# Substitutions in a nanobody against toxin YoeB

The target, toxin YoeB: MSERKLAWTDEAWKDYIYWQSQDKKTLKRINKLIKETKSLPFEGIGKPEPLKENLSGFWSRRIDDTNRLVYAVDDDYLTIISCRYHYQL

The starting nanobody, numbered sequentially along its chain: EVQLVESGGGLVQPGGSLRLSCAASRFSISNYLLYWVRQAPGKGLEWVSEINRKGNNIKYPDSVKGRFTISRDNAKNTLYLQMNSLRPEDTAVYYCAAVKISISRRHLEFKTYRGQGTLVTVSS

In silico complex, binder last:
Amino acid sequence: MSERKLAWTDEAWKDYIYWQSQDKKTLKRINKLIKETKSLPFEGIGKPEPLKENLSGFWSRRIDDTNRLVYAVDDDYLTIISCRYHYQL
Amino acid sequence: EVQLVESGGGLVQPGGSLRLSCAASRFSISNYLLYWVRQAPGKGLEWVSEINRKGNNIKYPDSVKGRFTISRDNAKNTLYLQMNSLRPEDTAVYYCAAVKISISRRHLEFKTYRGQGTLVTVSS
């Protein structure tokens, strides 16, 4: 079991709530990705990849064609940055 | 301003070994998660290894497990990657990286660093 705590930015939480009301299949996919990321932050489902340039230090896993799970990880935390759309910031 | 500098790359024959170093300046690596990523020509970044701040939780993907060894020396402020039994598919620019996430009352801060990379070429 992962020892990392799960944290959410305000934007990530807003995205997560959006999926709860709009698309339960997408929500299930996000839950599966988060579970895997807690134990295997850099490999596994969703083709995890490190981001470049202004997003250096963050990682992305594929939810579907349009949406990505963007996250950061260190010893203490897995932090969800966003889980809707393709990292636009 | 560059705060992580990789070194030790070069040209080596298949089966050979190289030891990469990543020297940190202007910050201490002691409380950071450290990792190596690499980018082969024309490809995306690939995770290579990870080591926690104490040095007692280390992970590798299957592609390098048993051949590569990550280590850290917090006193010398340096991260290492020992690469043995090198193969042509290990050819890449290797980058070291450091991440620390700080959460205070109303502040979420990400301190992230990545070096400029060192080229490793494995070719006959």
């Amino acid at each position: 079991m992962s020892e990392r705590k799960l944290a959410w930015t305000d934007e990530a939480w807003k995205d997560y709530i959006y999926w709860q009301s709009q698309d339960k299949k997408t929500l299930k996919r996000i839950n599966k990705l988060i579970k895997e990321t807690k134990s295997l932050p850099f490999e596994g489902i969703g083709k995890p990849e490190p981001l470049k340039e202004n997003l250096s230090g963050f990682w992305s896993r594929r939810i579907d064609d349009t949406n990505r799970l963007v996250y950061a990880v260190d010893d203490d935390y897995l932090t969800i940055i966003s889980c809707r759309y393709h990292y636009q910031l | 301003e560059v705060q992580l500098v990789e070194s030790g790359g070069g040209l080596v024959q298949p089966g050979g070994s190289l030891r990469l170093s990543c020297a940190a300046s202007r910050f201490s690596i002691s409380n950071y998660l450290l990792y190596w990523v690499r980018q082969a020509p024309g490809k995306g970044l690939e995770w290579v290894s990870e080591i926690n701040r104490k040095g007692n939780n280390i992970k590798y993907p299957d592609s390098v497990k048993g051949r590569f060894t990550i280590s850290r020396d917090n006193a010398k402020n340096t991260l290492y990657l020992q690469m043995n039994s090198l193969r042509p598919e290990d050819t890449a620019v290797y980058y070291c990286a450091a991440v620390k996430i700080s959460i205070s009352r109303r502040h979420l801060e990400f301190k992230t660093y990545r070096g400029q990379g060192t080229l490793v070429t494995v070719s006959s």

All structures and binding outcomes here were computed, and none was measured.

## Step 1: L33->K and R53->K

With L33->K in CDR1 and R53->K in CDR2, predicted binding strength shrank sharply. The binder's L33 had rested against target V73 and D74, while R53 formed salt bridges with target D75 and D76. The variant could not be placed reliably, so neither lysine could be singled out. The starting design remained the template, the best design so far.

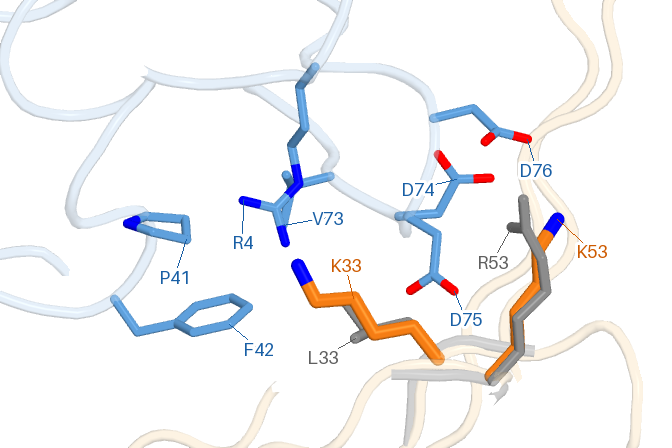
L33->K and R53->K laid onto the template's pose, with old side chains gray, new ones orange, and target residues including V73, D74, D75 and D76 blue. Throughout, dashed lines are the polar contacts of just the one model drawn; the description keeps to bonds found in a majority of the models.

## Step 2: I101->Y and F110->G

When I101->Y and F110->G entered CDR3, predicted affinity fell steeply. I101 had contacted target A72, V73, D74 and Y77, and F110 had covered target F58, A72, T79 and I81. No dependable complex emerged, perhaps because tyrosine crowded one site or glycine emptied the other.

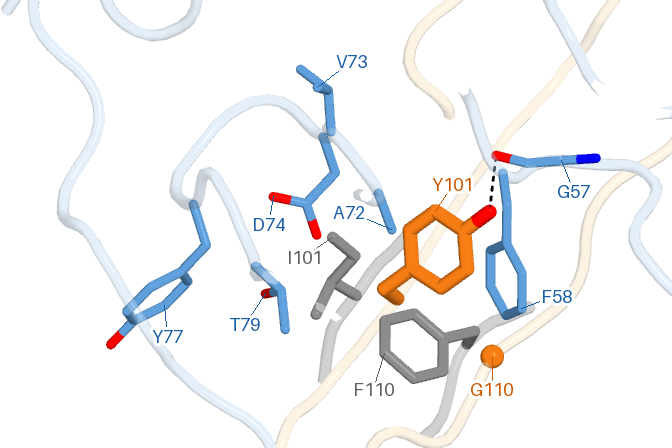
I101->Y and F110->G beside target F58, A72, Y77 and T79.

## Step 3: L33->R and I103->Y

The computed change in binding for L33->R with I103->Y was a large decrease. L33 had lain against target V73 and D74, and I103 in CDR3 against target Y77. Both replacements were larger and more polar, but the variant's placement was too uncertain to reveal the cause.

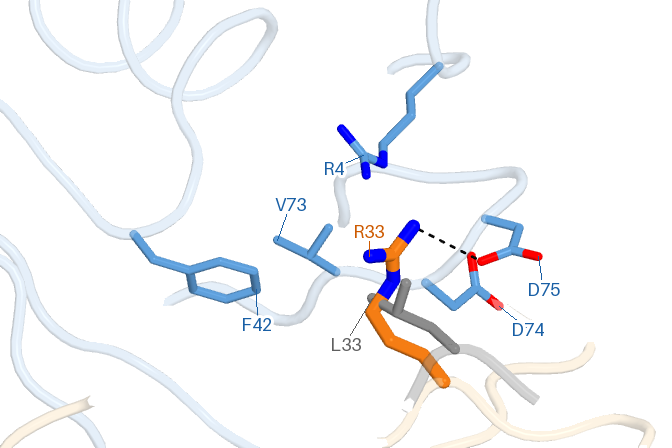
L33->R near target F42, V73 and D74.

## Step 4: E50->Q and R53->N

The predicted effect of E50->Q and R53->N on binding was strongly detrimental. These CDR2 residues had formed salt bridges, E50 with target R4 and R53 with target D75 and D76. Neutral amides cannot pair charges, which may explain why no convincing complex was found.

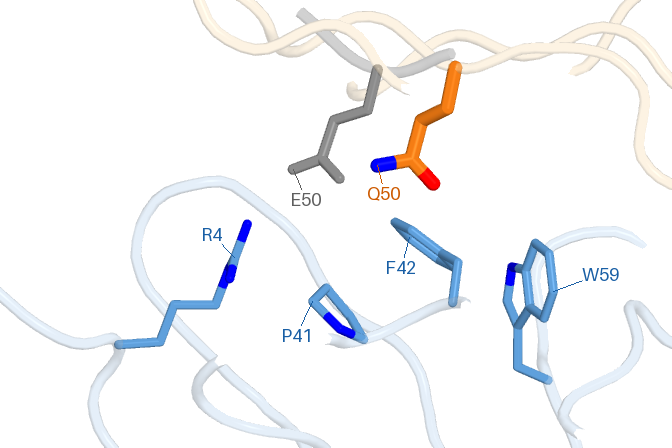
E50->Q near target R4 and F42.

## Step 5: F110->I

The F110->I variant was predicted to bind better and became the template. Isoleucine kept the contacts with target F58 and A72 while giving up T79 and I81. A smaller hydrophobic side chain may have fitted these strands more comfortably, although the contacts alone did not explain the gain.

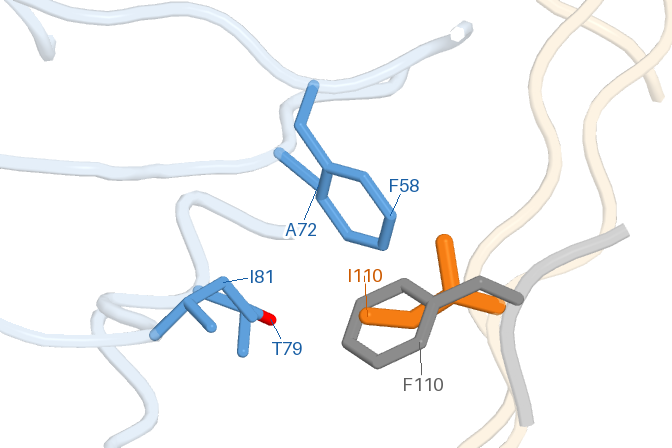
F110->I against target F58, A72, T79 and I81.

## Step 6: T112->A

The T112->A variant was modelled to bind about as strongly as the template. This CDR3 position lost its hydrogen bond to the backbone of target S56 but still touched G57, suggesting that the bond contributed little. The template kept threonine.

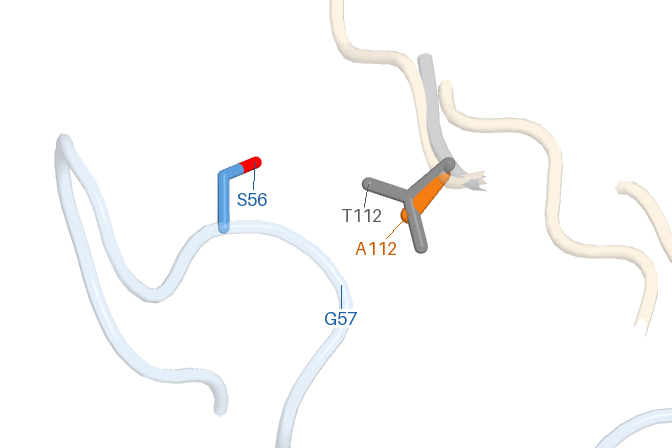
T112->A beside target S56 and G57.

## Step 7: I103->V

For I103->V, predicted binding strength persisted. Valine, one carbon smaller, still reached target Y77, and the binder's framework R114 gained a hydrogen bond to the backbone of target L51. With no clear benefit, the template stayed unchanged.

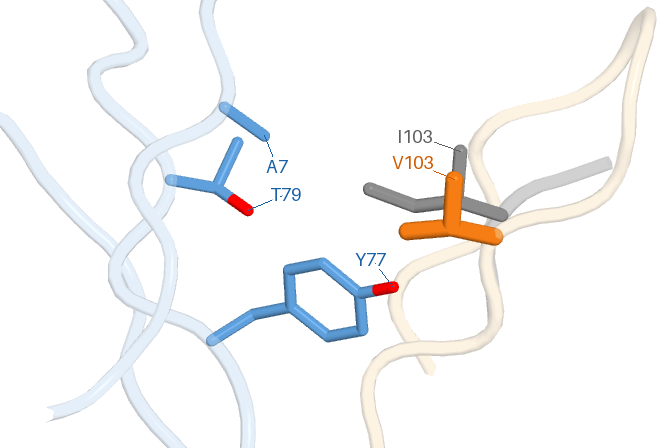
I103->V near target A7, Y77 and T79.

## Step 8: I103->V and L108->I

When I103->V and L108->I entered CDR3 together, predicted affinity rose, and both joined the template. V103 still met target Y77 and I108 met target T79, while binder N57 gained contact with target M1. Because I103->V alone had been neutral, the gain probably required I108, whose branching near the backbone may suit this strand surface.

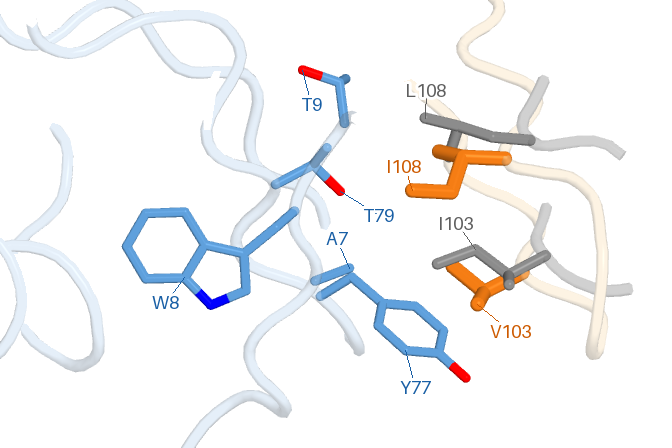
L108->I and I103->V near target T9, Y77 and T79.

## Step 9: L33->I and I108->L

The predicted change for L33->I with I108->L was a large drop in binding. In the template, L33 touched target F42 and D74, and I108 touched target T79; the variant had no reliable placement. Restoring L108 merely recreated the step 7 sequence, so L33->I probably caused most of the loss. Shape apparently mattered here, since leucine and isoleucine are isomers.

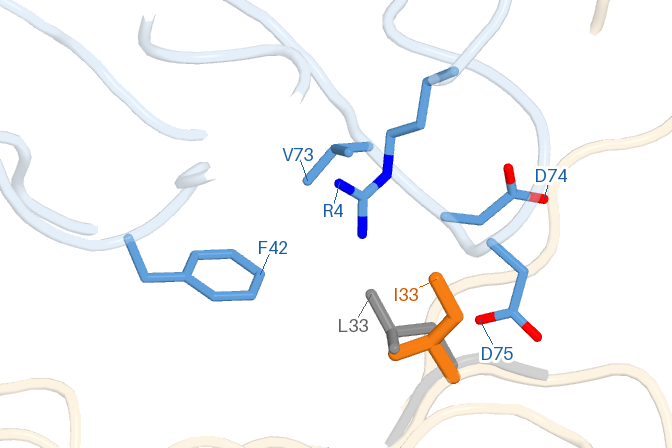
L33->I laid onto the template's pose near target F42, V73 and D74.

## Step 10: I101->H

The computed effect of I101->H on binding was severely detrimental. Histidine retained the contacts with target A72, V73, D74 and Y77 and the backbone hydrogen bond to D74, and even added a hydrogen bond to target T79. The contacts did not account for the loss; burying a polar ring may have cost more than the new bond repaid.

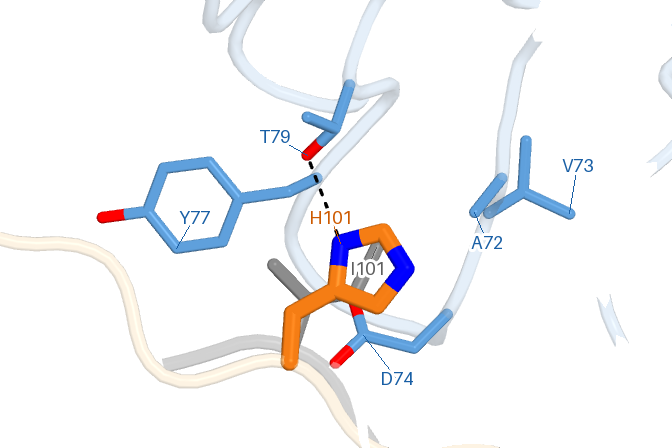
I101->H among target A72, V73, D74, Y77 and T79.

## Step 11: L33->G and I101->V

The variant with L33->G and I101->V was predicted to bind far worse and was dropped. Both substitutions removed hydrophobic bulk from side chains that had touched target D74 and its neighbors. Lost packing was a plausible cause, but no trustworthy complex was available to confirm it.

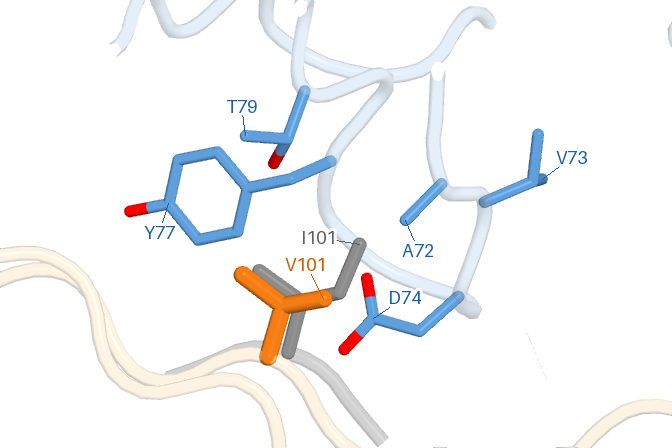
I101->V near target A72, D74 and Y77.

## Step 12: L33->G and V99->T

With L33->G and V99->T, the nanobody was expected to bind less strongly than the template. Glycine surrendered leucine's contacts with target F42 and D74 and only grazed D75. Position 99 in CDR3 was marginal to the interface before and after, so the missing leucine seemed the likelier cause.

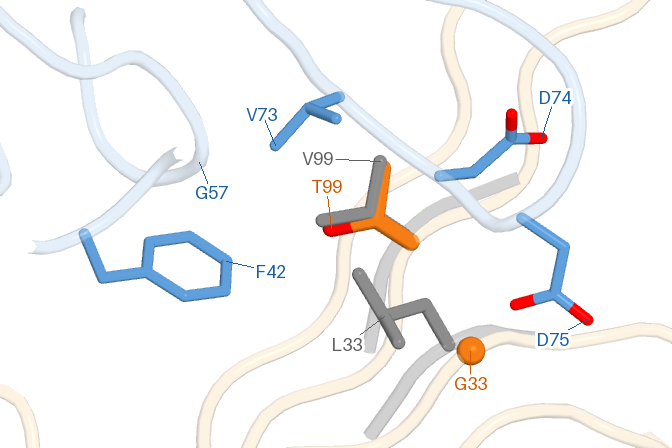
L33->G and V99->T near target F42, V73, D74 and D75.

## Step 13: S28->T

For S28->T, modelled binding strength stayed about level. Neither side chain at this CDR1 position made lasting contact with the target, and serine was retained.

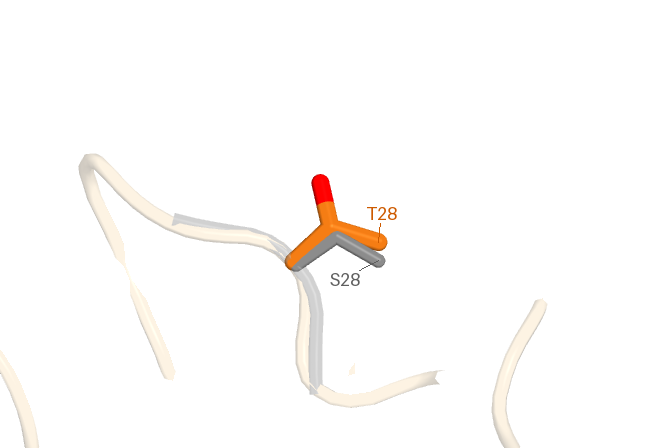
S28->T, with no target residue close enough to draw.

## Step 14: Y35->K and T112->S

When Y35->K and T112->S were introduced, predicted affinity fell sharply. Y35 in CDR1 had pressed against and hydrogen-bonded to target W59; lysine touched target F42 instead, and binder V37 also lost W59. S112 still hydrogen-bonded to the target backbone, at S56 and now G57, so disruption around W59 was the more plausible explanation.

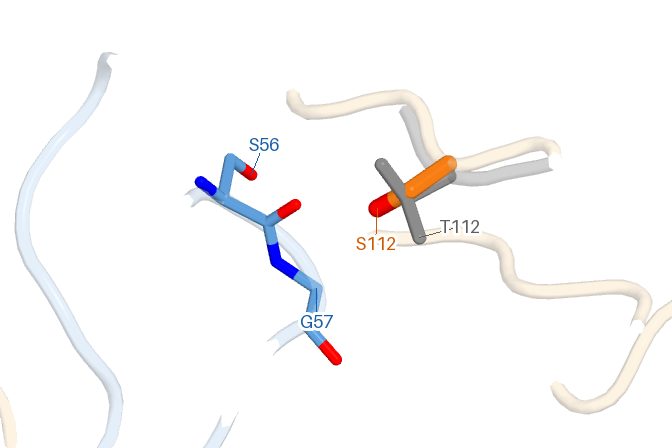
T112->S beside target S56 and G57.

## Step 15: N56->V and T112->H

The computed change in binding for N56->V with T112->H was negligible, and neither was adopted. N56 in CDR2 had only brushed target M1, and valine made no steady contact. H112 lay against target S56 and G57 without threonine's hydrogen bond. Elsewhere, binder V99 gained contact with target D74, while binder I110 lost F58 and T79.

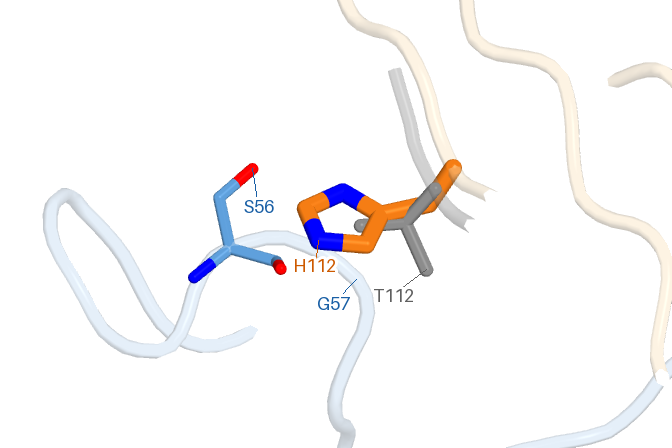
T112->H beside target S56 and G57.

## Step 16: L33->F and R53->K

The predicted effect of L33->F and R53->K was neutral, leaving the template unchanged. F33 kept contact with target F42 and D74 and added D75. K53 retained the salt bridge to target D76 but lost the one to D75. This tolerance pointed toward K33 as the problem in step 1, although the templates differed.

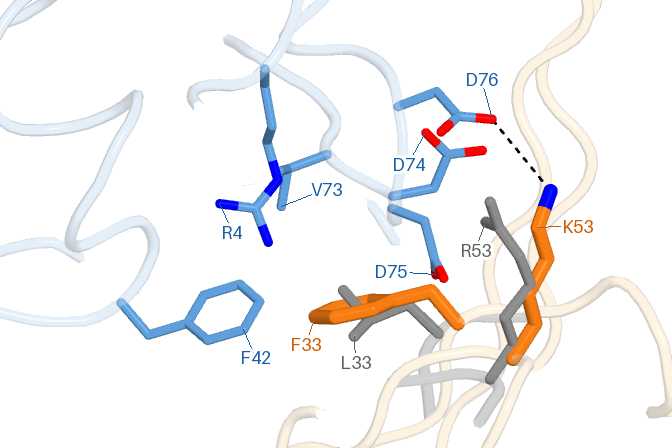
L33->F and R53->K near target F42, D74, D75 and D76.

## Step 17: I58->T and V99->T

The variant with I58->T and V99->T was predicted to bind better and became the template. Position 58 in CDR2 made no steady target contact, and position 99 still only skimmed target G57, V73 and D74. Binder L33 regained contact with target V73, hinting at an indirect adjustment, but neither threonine could be credited separately.

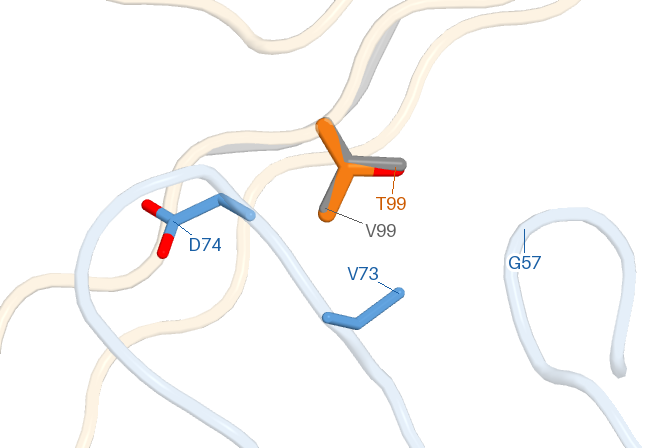
V99->T near target G57, V73 and D74.

## Step 18: V103->Y and I108->F

With V103->Y and I108->F, the nanobody was predicted to bind far less strongly than the template. Y103 kept contact with target Y77 and added A7, while F108 still met target T79. No lost contact explained the result; the aromatic rings may have been too bulky for these strands.

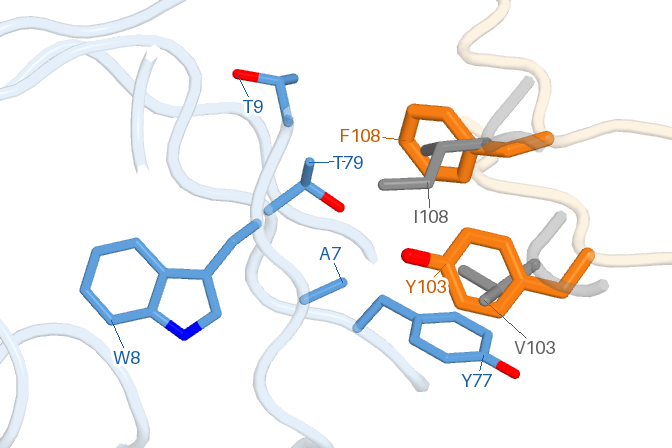
I108->F and V103->Y near target A7, Y77 and T79.

## The final design and what YoeB wants

The best design came from step 17. It carried I58->T, V99->T, I103->V, L108->I and F110->I, and was predicted to bind far better than the start, through a confidently modelled interface.

Final sequence: EVQLVESGGGLVQPGGSLRLSCAASRFSISNYLLYWVRQAPGKGLEWVSEINRKGNNTKYPDSVKGRFTISRDNAKNTLYLQMNSLRPEDTAVYYCAATKISVSRRHIEIKTYRGQGTLVTVSS

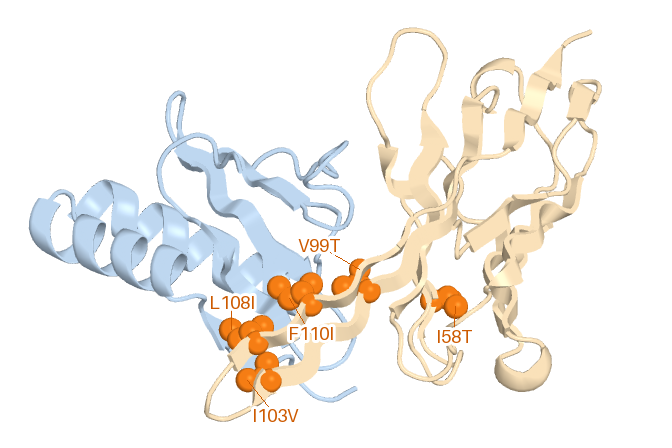
The final complex, with the target pale blue, the binder pale orange, and side chains that differ from the start as orange spheres.

The predictions favored compact, branched hydrophobic side chains in CDR3: I101, V103, I108 and I110 together covered target F58, A72, Y77 and T79. Binder position 33 suited leucine against target F42, V73 and D74, with phenylalanine tolerated alongside K53. Binder Y35, together with the untested V37 and W47, surrounded target W59. Complementary charges also appeared useful, with binder E50 facing target R4 and binder R53 facing target D75 and D76. Binder positions 28 and 112 were more permissive.

The predictions disfavored histidine at binder position 101 and, in paired substitutions, positive charge, glycine or isoleucine at 33, lysine at 35, neutral amides at 50 and 53, and aromatic rings at 103 and 108. Added contacts did not reliably improve predicted binding; side-chain shape and matching polarity seemed to matter more.